Client: The target is an antibiotic biosynthesis monooxygenase from a Saprospirales bacterium.
Target sequence: MIKRIVKLRIRLEEQETFKALFLQSKSTIQSFDCYHVECLQAIDNPYIFFTYSHWASVEALNEYRNSDEFATIWKKTKALFGDRAEAWSTEEVITRDNK
Starting design, an antibody Fv with VH and VL: VH: QVQLPESGPRLVKPSETLSLTCSVSGESINDAHTKYTWIRQHPGKGLEWIGNIKVKRTPRYSPSLKTRLTISIDTSKNQFYLRLNSATAADTAVYYCARASPLLSGGNILYQEMGVWGQGTTVTVSS VL: DIVMTQSPLSLPVTPGEPASISCRSSQSLLRSDGYNLLDWYLQKPGQSPQLLIYLASNRFSGVPDRFSGSGSGTYFTLKISRVEAEDVGVYYCMQSLQLPYTFGQGTKVEIK

Folding the sequences together gives this model.
């Protein structure tokens, strides 16, 4: 089970465009076995957004990332960037107990 | 009301392909979030998940069957299919199709519930 | 694969009495959002399986309130507060946390 975090820096004049793009894309993203996806904006820095998503598996995430749907969404999203995006695929640290 | 009748040959010879059809009525199969599922039950045994598929997405297969298994959808016929190549006596079972519907919470897919099942079709693999 | 182990495998009951079935998983079924991906099914004689309980504790539409599910992590319980004759059949737990999805062996509930 994968938790993916994407940090986006969106030009200030494009923030409503980006929010609309996310809303339009949500159903498409979810069709790739993404069972949770949300968009967050930094309170003290509206330039910064995060998308936070949960994927059933690495295979599900990879199918999305390699899809024509992803390529289309990402091209539109990149057009709104004020600076480079960053992304991390993570897993939850459940119980670390050493053993 | 959604119904999922299974159909196909009841007798398959060893080494041949087991082919089944699930006909979906009461809804369109052309839905990006609903999973259509195959499950089987060997004689006198429990249930085994075989695989599932969503429209326009890569099917997911049980690892034990993956090399012989194909699941597909035809949206124009409102049907989805099971093909299991190189059948053996071990493939003798009742085959069910089932529909896993998204349960939404807060605009996200919380869960996929298998609330609708077909009646099952018995397939015997025997010479 | 996640192994699902049910107990008991056979459960003779008298109508009106309570019944309890347990299901243990080889791995935690608790998803990071706090939901347990554990379902219960009943297969009545000669019928297809029918969903009773989803996400460990939620009754599916039309399921009588004498059925309840509980548990978390690796241990889950299905309870029938007062068994009725129509409740006979084989009960299965199933996990849908990771592929392949897997069922318990089944618990056959029958009238004594």
């Amino acid at each position: 089970m994968i938790k993916r975090i994407v940090k986006l820096r969106i030009r200030l004049e494009e923030q409503e465009t980006f929010k609309a793009l996310f809303l339009q894309s949500k159903s498409t993203i979810q069709s790739f076995d993404c069972y949770h996806v949300e968009c967050l904006q930094a309170i003290d820095n509206p330039y910064i957004f995060f998308t936070y998503s949960h994927w059933a598996s690495v295979e599900a995430l990879n199918e999305y990332r390699n899809s024509d749907e992803f390529a289309t969404i990402w091209k539109k999203t990149k057009a709104l960037f004020g600076d480079r995006a960053e992304a991390w695929s993570t897993e939850e640290v459940i119980t670390r107990d050493n053993k | 009301q959604v119904q999922l009748p299974e159909s196909g040959p009841r007798l398959v010879k060893p080494s041949e392909t087991l082919s089944l059809t699930c006909s979906v009525s009461g809804e369109s199969i052309n839905d990006a979030h609903t999973k259509y599922t195959w499950i089987r039950q060997h004689p006198g045994k429990g249930l085994e998940w075989i695989g599932n598929i969503k429209v326009k997405r890569t099917p997911r297969y049980s690892p034990s069957l993956k090399t012989r298994l194909t699941i597909s959808i035809d949206t124009s016929k409102n049907q989805f299919y099971l093909r299991l190549n190189s059948a053996t006596a071990a493939d003798t079972a009742v085959y069910y199709c089932a529909r896993a519907s998204p349960l939404l919470s807060g605009g996200n897919i919380l869960y996929q519930e298998m609330g609708v099942w077909g009646q099952g079709t018995t397939v015997t693999v025997s010479s | 694969d996640i192994v699902m182990t049910q107990s008991p495998l056979s459960l003779p009951v008298t109508p009106g009495e309570p019944a309890s079935i347990s299901c243990r998983s080889s791995q935690s079924l608790l998803r990071s959002d706090g939901y347990n991906l554990l379902d219960w099914y009943l297969q009545k004689p000669g019928q297809s399986p029918q969903l009773l309980i989803y996400l460990a504790s939620n009754r599916f539409s039309g399921v009588p309130d004498r059925f309840s599910g509980s548990g978390s992590g690796t241990y889950f319980t299905l309870k029938i507060s007062r068994v009725e004759a129509e409740d006979v059949g084989v009960y299965y737990c199933m996990q849908s946390l990771q592929l392949p999805y897997t069922f318990g062996q089944g618990t056959k509930v029958e009238i004594k």
Structures and binding changes alike come from a computational model judging predicted interfaces; none of it is measured.

Client: Counting residues sequentially along each chain, with H: for heavy and L: for light, would swapping the working design for the H:H33N/H:R60Y/L:S32A candidate improve our hit against the target?

Consultant: No, a predicted setback, so the working design stays. In CDR-H1, H:H33 hydrogen-bonds to target S27 and packs against S27, Q30 and S31. In CDR-H2, H:R60 forms a salt bridge with target E63, and in CDR-L1, L:S32 hydrogen-bonds to target K3. The model can't place the three replacements reliably. Tyrosine and alanine can't replace the lost charge and hydroxyl, which may contribute, but the three effects can't be separated.

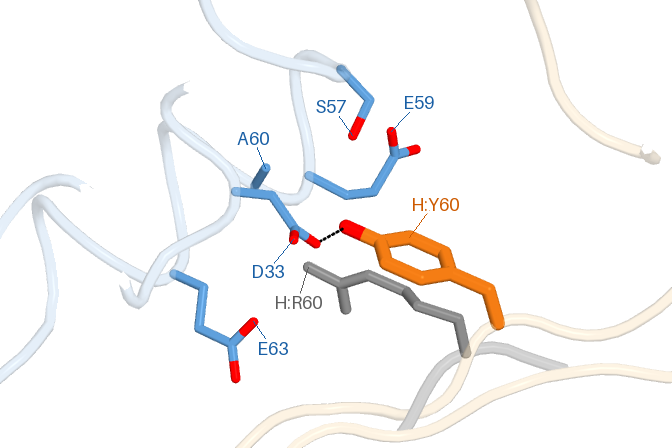
Close-up of H:R60Y, with the old side chain gray, the new one orange and target residues D33, S57, E59, A60 and E63 blue. Each close-up shows one of several predicted models, with close polar atoms joined by dashes; a bond that most other predictions lack is treated as absent in the text.

Client: Does L:R31K render the binder less effective at binding the target?

Consultant: Yes, less effective by prediction, and the working design is unchanged. L:R31, in CDR-L1, lies against target M1 and Y35. No trustworthy placement emerges for the lysine. Both side chains are positive, so charge alone doesn't explain the drop; arginine's broad, flat end group may simply suit these two neighbours better.

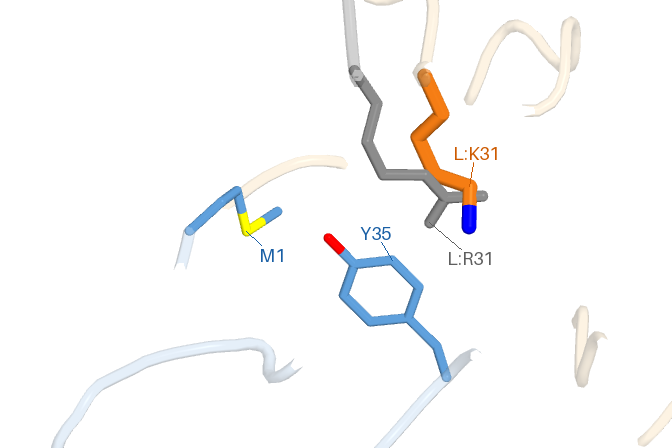
Close-up of L:R31K beside target residues M1 and Y35.

Client: Suppose H:A32I were present. Would this binder become a poorer binder of the target?

Consultant: No, a better one, the model predicts, and H:I32 joins the working design. The alanine, in CDR-H1, only grazes target S31, while the isoleucine packs against it. The larger nonpolar side chain probably covers more surface. Other contacts shift too: H:N108 now packs on target Q30, L:S32 trades its hydrogen bond to K3 for one to Y35, and H:R57 loses a hydrogen bond to the backbone of S31.

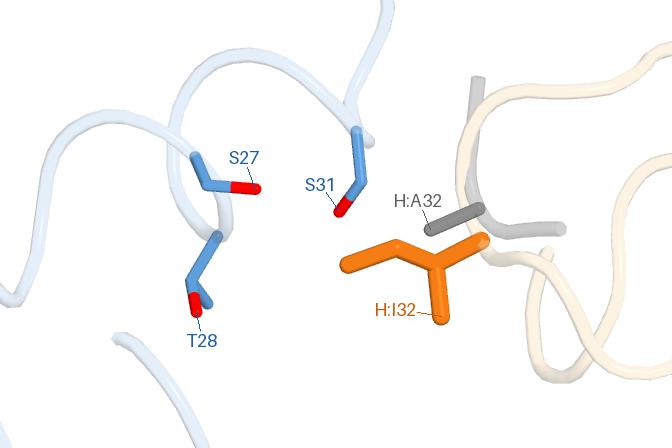
Close-up of H:A32I with target residues S27, T28 and S31.

Client: Following L:L97F, how does the binder compare with the working design in its binding to the target?

Consultant: It is predicted to bind comparably, so the substitution isn't carried forward. L:L97 sits in CDR-L3 and packs on target M1; phenylalanine does the same. Exchanging one greasy side chain for another seems to leave this contact much as it was.

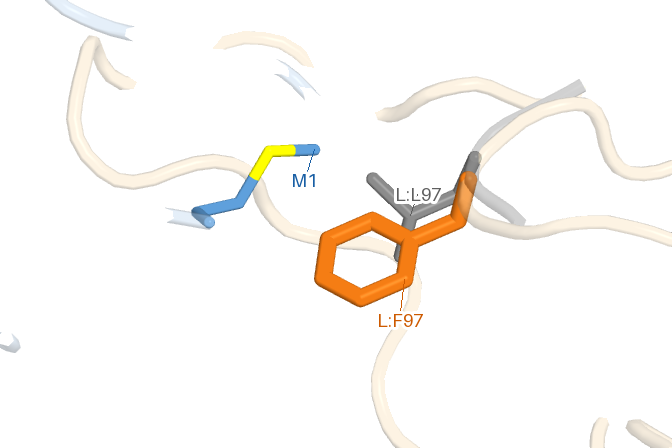
Close-up of L:L97F beside target residue M1.

Client: Would swapping the working design for the H:H33A/H:T58A/L:R31F candidate improve our hit against the target?

Consultant: No, a large setback in the predictions, and the working design stays. H:H33 gives up its hydrogen bond to target S27 and its packing on S27, Q30 and S31. H:T58, in CDR-H2, hydrogen-bonds to target E63 through both backbone and side chain, and L:R31 packs on M1 and Y35. The candidate has no dependable modelled pose. Alanine can't make either side-chain hydrogen bond, a likely part of the cost, though the blame can't be divided among the three.

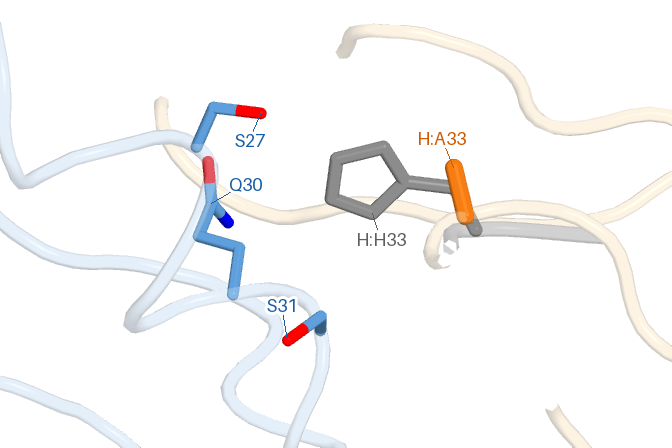
Close-up of H:H33A, laid onto the earlier design's pose, with target residues S27, Q30 and S31.

Client: Does L:S32R render the binder less effective at binding the target?

Consultant: Yes, far less effective by prediction; the working design keeps its serine. That small CDR-L1 residue currently hydrogen-bonds to target Y35. The arginine can't be positioned with confidence, so its contacts are unknown. One plausible problem is bringing a large, positive side chain into a spot near target K3, which is also positive.

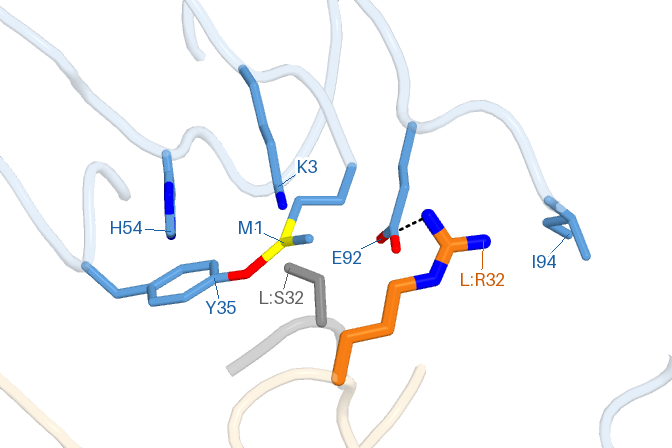
Close-up of L:S32R with target residues M1, K3, Y35, H54, E92 and I94.

Client: Suppose L:R31K were present, now alongside H:I32. Would this binder become a poorer binder of the target?

Consultant: Yes, a poorer one again, according to the model, so the arginine remains. This time the lysine can be placed, and it holds no steady contact with the target, whereas L:R31 packs on M1 and Y35. That fits the idea that the broader arginine matters here for more than its charge. H:N108 also loses its packing on target Q30 and L:S32 its hydrogen bond to Y35, while H:R57 gains one to the backbone of S31.

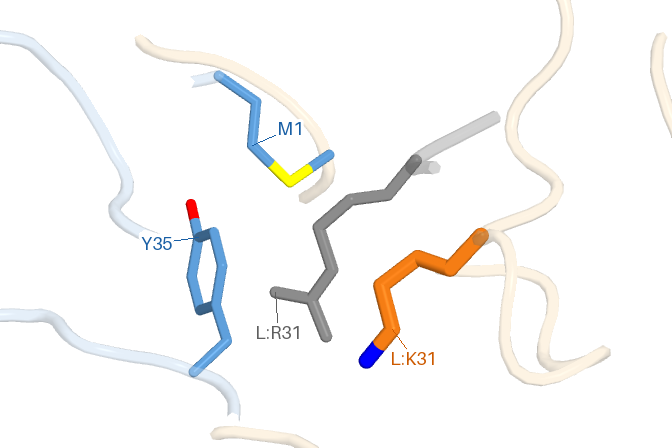
Close-up of L:R31K, in the design carrying H:I32, beside target residues M1 and Y35.

Client: Following H:R60F, how does the binder compare with the working design in its binding to the target?

Consultant: It is predicted to bind much worse, and the working design is kept. H:R60, in CDR-H2, forms a salt bridge with target E63. Phenylalanine has no charge to offer that acid, which probably accounts for much of the loss. The model finds no reliable position for the ring, so any new contacts remain unknown.

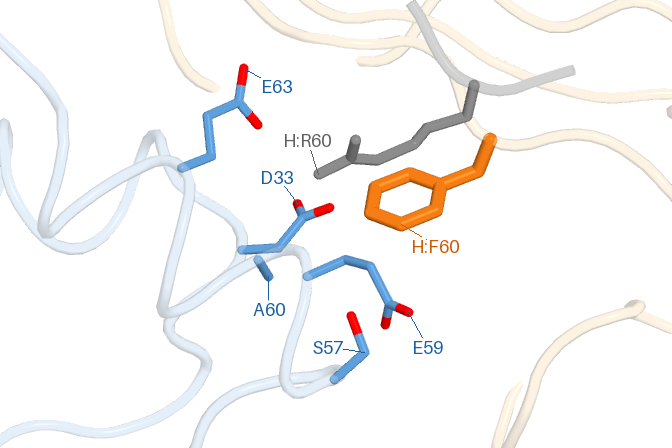
Close-up of H:R60F with target residues D33, S57, E59, A60 and E63.

Client: Would swapping the working design for the H:R57N/H:N108D/L:S32L candidate improve our hit against the target?

Consultant: No, a severe setback by prediction, and nothing is carried forward. H:R57, in CDR-H2, hydrogen-bonds to target S31, packs on F32 and forms a salt bridge with E69. H:N108, in CDR-H3, hydrogen-bonds to Q30, H36 and the backbone of V37, and L:S32 hydrogen-bonds to Y35. The replacements have no confident placement. Uncharged asparagine can't keep the salt bridge and leucine can't hydrogen-bond through its side chain, but the damage can't be assigned to any one substitution.

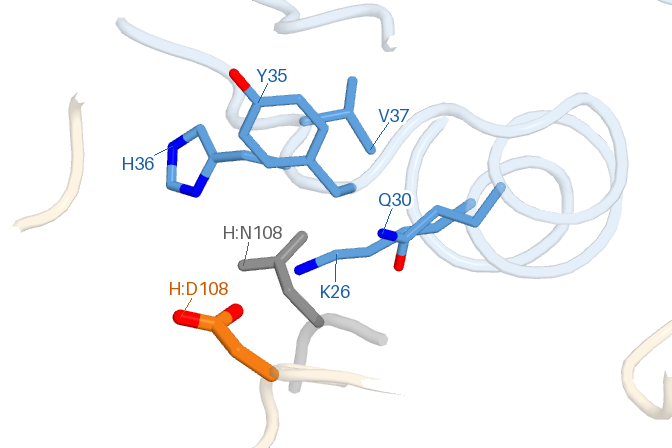
Close-up of H:N108D, laid onto the earlier design's pose, with target residues K26, Q30, Y35, H36 and V37.

Client: Does H:H33Y render the binder less effective at binding the target?

Consultant: Yes, far less effective in the predictions, so the histidine stays. It hydrogen-bonds to target S27 and packs on S27, Q30 and S31. Tyrosine is also aromatic and able to hydrogen-bond, so losing those abilities isn't the explanation; its greater size may be poorly tolerated. With no dependable pose for the variant, that remains a guess.

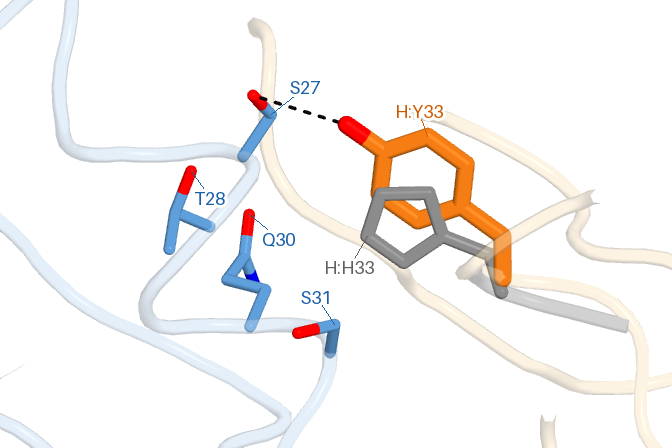
Close-up of H:H33Y with target residues S27, T28, Q30 and S31.

Client: Suppose H:I32N were present. Would this binder become a poorer binder of the target?

Consultant: Yes, a poorer one, the model expects, and H:I32 is retained. Asparagine still packs on target S31, so the direct contact isn't lost; a polar side chain may just gain less from being buried there. Elsewhere the changes are mixed. H:G107 moves its backbone hydrogen bond from K26 to Q30 and H:I109 gains one with the backbone of Y35, while H:N108 stops packing on Q30 and L:S32 loses its bond to Y35.

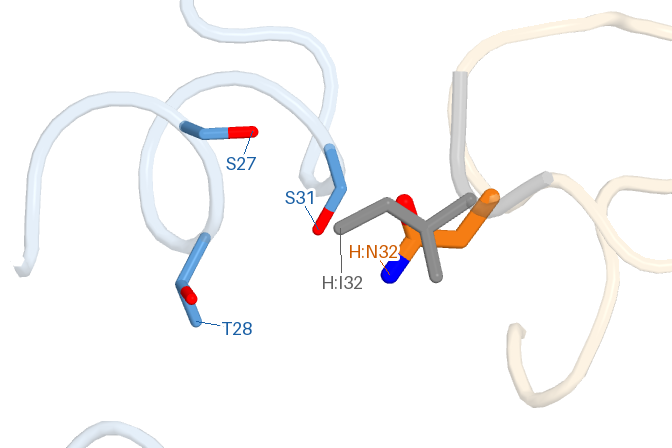
Close-up of H:I32N with target residues S27, T28 and S31.

Client: Following L:D33E, how does the binder compare with the working design in its binding to the target?

Consultant: It is predicted to bind better, and L:E33 enters the working design. The aspartate, in CDR-L1, packs on target Y35. Glutamate packs on H36 and H54 instead and hydrogen-bonds to H54. Both are acids, so the likely advantage is glutamate's extra length. The hydrogen bond from L:S32 to Y35 disappears, evidently without cancelling the gain.

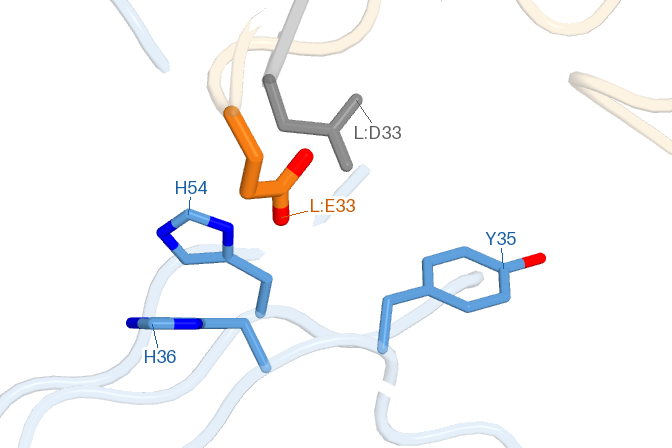
Close-up of L:D33E with target residues Y35, H36 and H54.

Client: Would swapping the working design for the H:G107V/H:N108M/H:I109V candidate improve our hit against the target?

Consultant: No, it's a lateral change by prediction, so the working design stands. All three sit in CDR-H3. H:V107 packs on target H36, V37 and E38 and keeps the backbone pairing with V37, but loses the backbone hydrogen bond to Q30. H:M108 gives up the asparagine's hydrogen bond to H36 and makes only glancing contact, and H:V109 preserves what the isoleucine does. L:E33 also loses its contacts with H54. The added nonpolar packing may be offset by these losses.

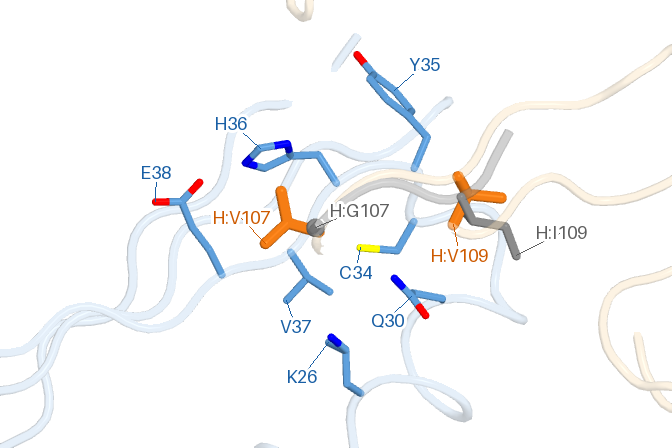
Close-up of H:G107V and H:I109V with target residues K26, Q30, C34, Y35, H36, V37 and E38.

Client: Does the H:T58H/H:G107W/L:S28Q combination render the binder less effective at binding the target?

Consultant: No, more effective by prediction, and all three substitutions are carried forward. H:W107 packs across target F22, L23, K26, V37 and E38, where glycine has no side chain to offer, and it keeps the backbone hydrogen bonds to Q30 and V37. H:H58 keeps its backbone bond to E63 and packs on that residue, replacing the threonine's side-chain bond. L:Q28, in CDR-L1, merely brushes D97 and N98. The large aromatic surface is a plausible contributor, but this candidate alone can't apportion credit.

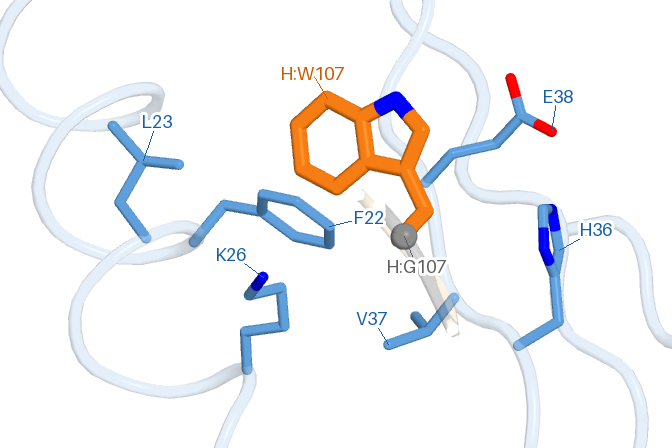
Close-up of H:G107W with target residues F22, L23, K26, H36, V37 and E38.

Client: Suppose L:S32R were present in this newer design. Would this binder become a poorer binder of the target?

Consultant: Yes, a poorer one by prediction, and the serine stays. Here L:S32 hydrogen-bonds to target K3. The arginine can now be placed: it packs on E92 and forms a salt bridge with it, yet its positive charge also lies close to that of K3. Repulsion there may outweigh the new attraction.

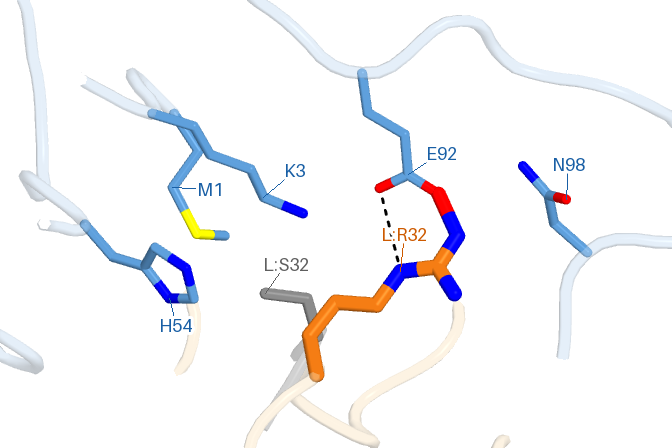
Close-up of L:S32R, in the design carrying H:W107, with target residues M1, K3, H54, E92 and N98.

Client: Following H:K54W/H:R60K/L:L30F, how does the binder compare with the working design in its binding to the target?

Consultant: It is predicted to bind far worse, so none of the three is adopted. In CDR-H2, H:K54 hydrogen-bonds to the backbone of target S31 and forms a salt bridge with D33, while H:R60 reaches three acids, D33, E59 and E63. L:L30, in CDR-L1, has no steady contact. The new side chains lack a confident pose. Tryptophan removes a positive charge facing D33, a probable cost, but H:R60K keeps its charge, and the shares can't be separated.

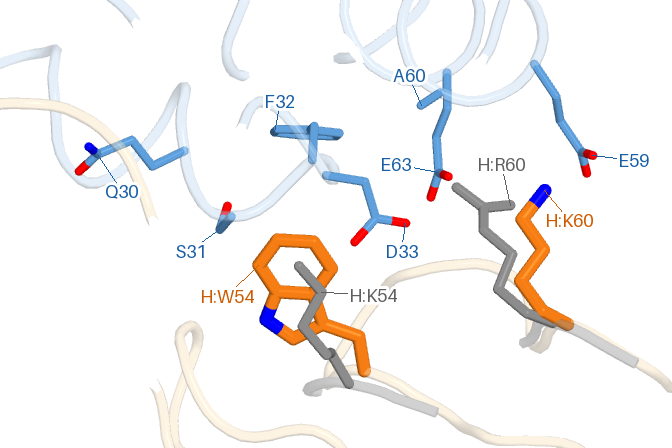
Close-up of H:K54W and H:R60K, laid onto the earlier design's pose, with target residues Q30, S31, F32, D33, E59, A60 and E63.

Client: Would swapping the working design for the H:W107G candidate improve our hit against the target?

Consultant: No, a setback in the predictions, and the tryptophan stays. Glycine loses all the packing on target F22, L23, K26, V37 and E38, and its backbone bonds to K26 rather than to Q30 and V37. H:K35 gains a salt bridge with D33 and H:N108 packs on Q30 and H36, which apparently doesn't compensate. With only this residue changed, the result supports a real contribution from the tryptophan's broad nonpolar surface.

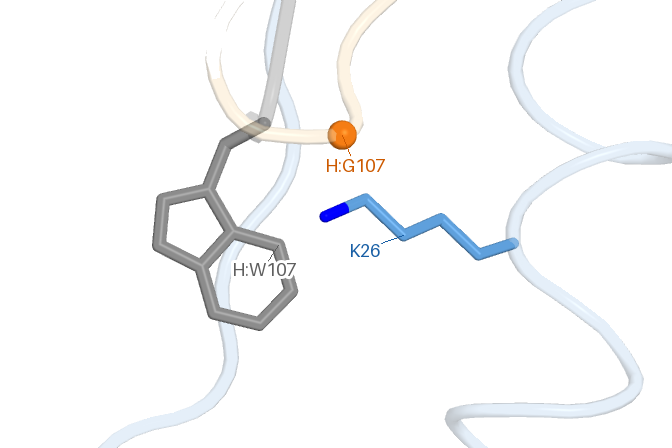
Close-up of H:W107G, with the old binder laid onto the new pose, beside target residue K26.

Client: Does H:K54I render the binder less effective at binding the target?

Consultant: Yes, less effective by prediction, and the lysine is kept. It loses the salt bridge with target D33 and the hydrogen bond to the backbone of S31; isoleucine, which can make neither, only skims S31. H:H33 also loses its hydrogen bond to S27 and its packing on Q30. A missing positive charge opposite D33 is the simplest explanation.

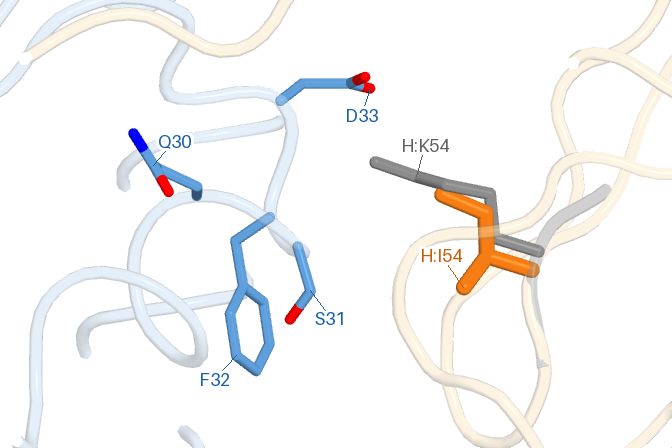
Close-up of H:K54I with target residues Q30, S31, F32 and D33.

Client: Which design is best overall, then?

Consultant: The one carrying H:A32I, H:T58H, H:G107W, L:S28Q and L:D33E. It is predicted to bind far better than the starting design, though its modelled interface earns only moderate confidence.
Final design: VH: QVQLPESGPRLVKPSETLSLTCSVSGESINDIHTKYTWIRQHPGKGLEWIGNIKVKRHPRYSPSLKTRLTISIDTSKNQFYLRLNSATAADTAVYYCARASPLLSGWNILYQEMGVWGQGTTVTVSS VL: DIVMTQSPLSLPVTPGEPASISCRSSQQLLRSEGYNLLDWYLQKPGQSPQLLIYLASNRFSGVPDRFSGSGSGTYFTLKISRVEAEDVGVYYCMQSLQLPYTFGQGTKVEIK

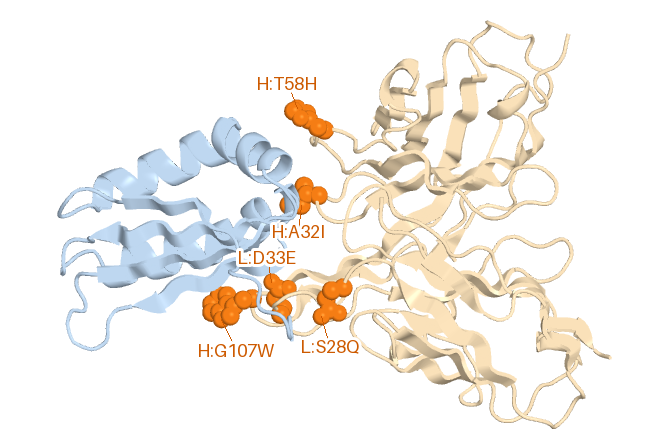
The whole final complex, target pale blue and binder pale orange, with the side chains that differ from the start as orange spheres.

Client: What does this target want from a binder?

Consultant: The predictions favor positive charge from CDR-H2 against the target's acids. H:K54 serves D33, and neutral isoleucine there is unfavorable. H:R60 serves D33, E59 and E63; phenylalanine fares badly, and lysine appears only in a failing combination, so it remains untested alone. H:R57 also looks useful beside E69, but its only replacement came with two others.

In CDR-H1, they favor keeping H:H33, since tyrosine costs a great deal and the smaller replacements appear only in losing combinations. Next to it, a nonpolar H:I32 does better against S31 than alanine or asparagine. In CDR-H3, a broad aromatic at H:107 is favored over glycine across F22, L23, K26, V37 and E38. H:N108 is less certain: methionine sits in a neutral combination, aspartate in a poor one.

On the light chain, they favor arginine at L:31 against M1 and Y35, with lysine falling short twice. A small, polar serine suits L:32, while arginine brings unwelcome positive charge towards K3. Glutamate at L:33 is favored over the shorter aspartate for reaching H54. L:97 tolerates leucine or phenylalanine against M1. The separate effects of H:H58 and L:Q28 remain unknown.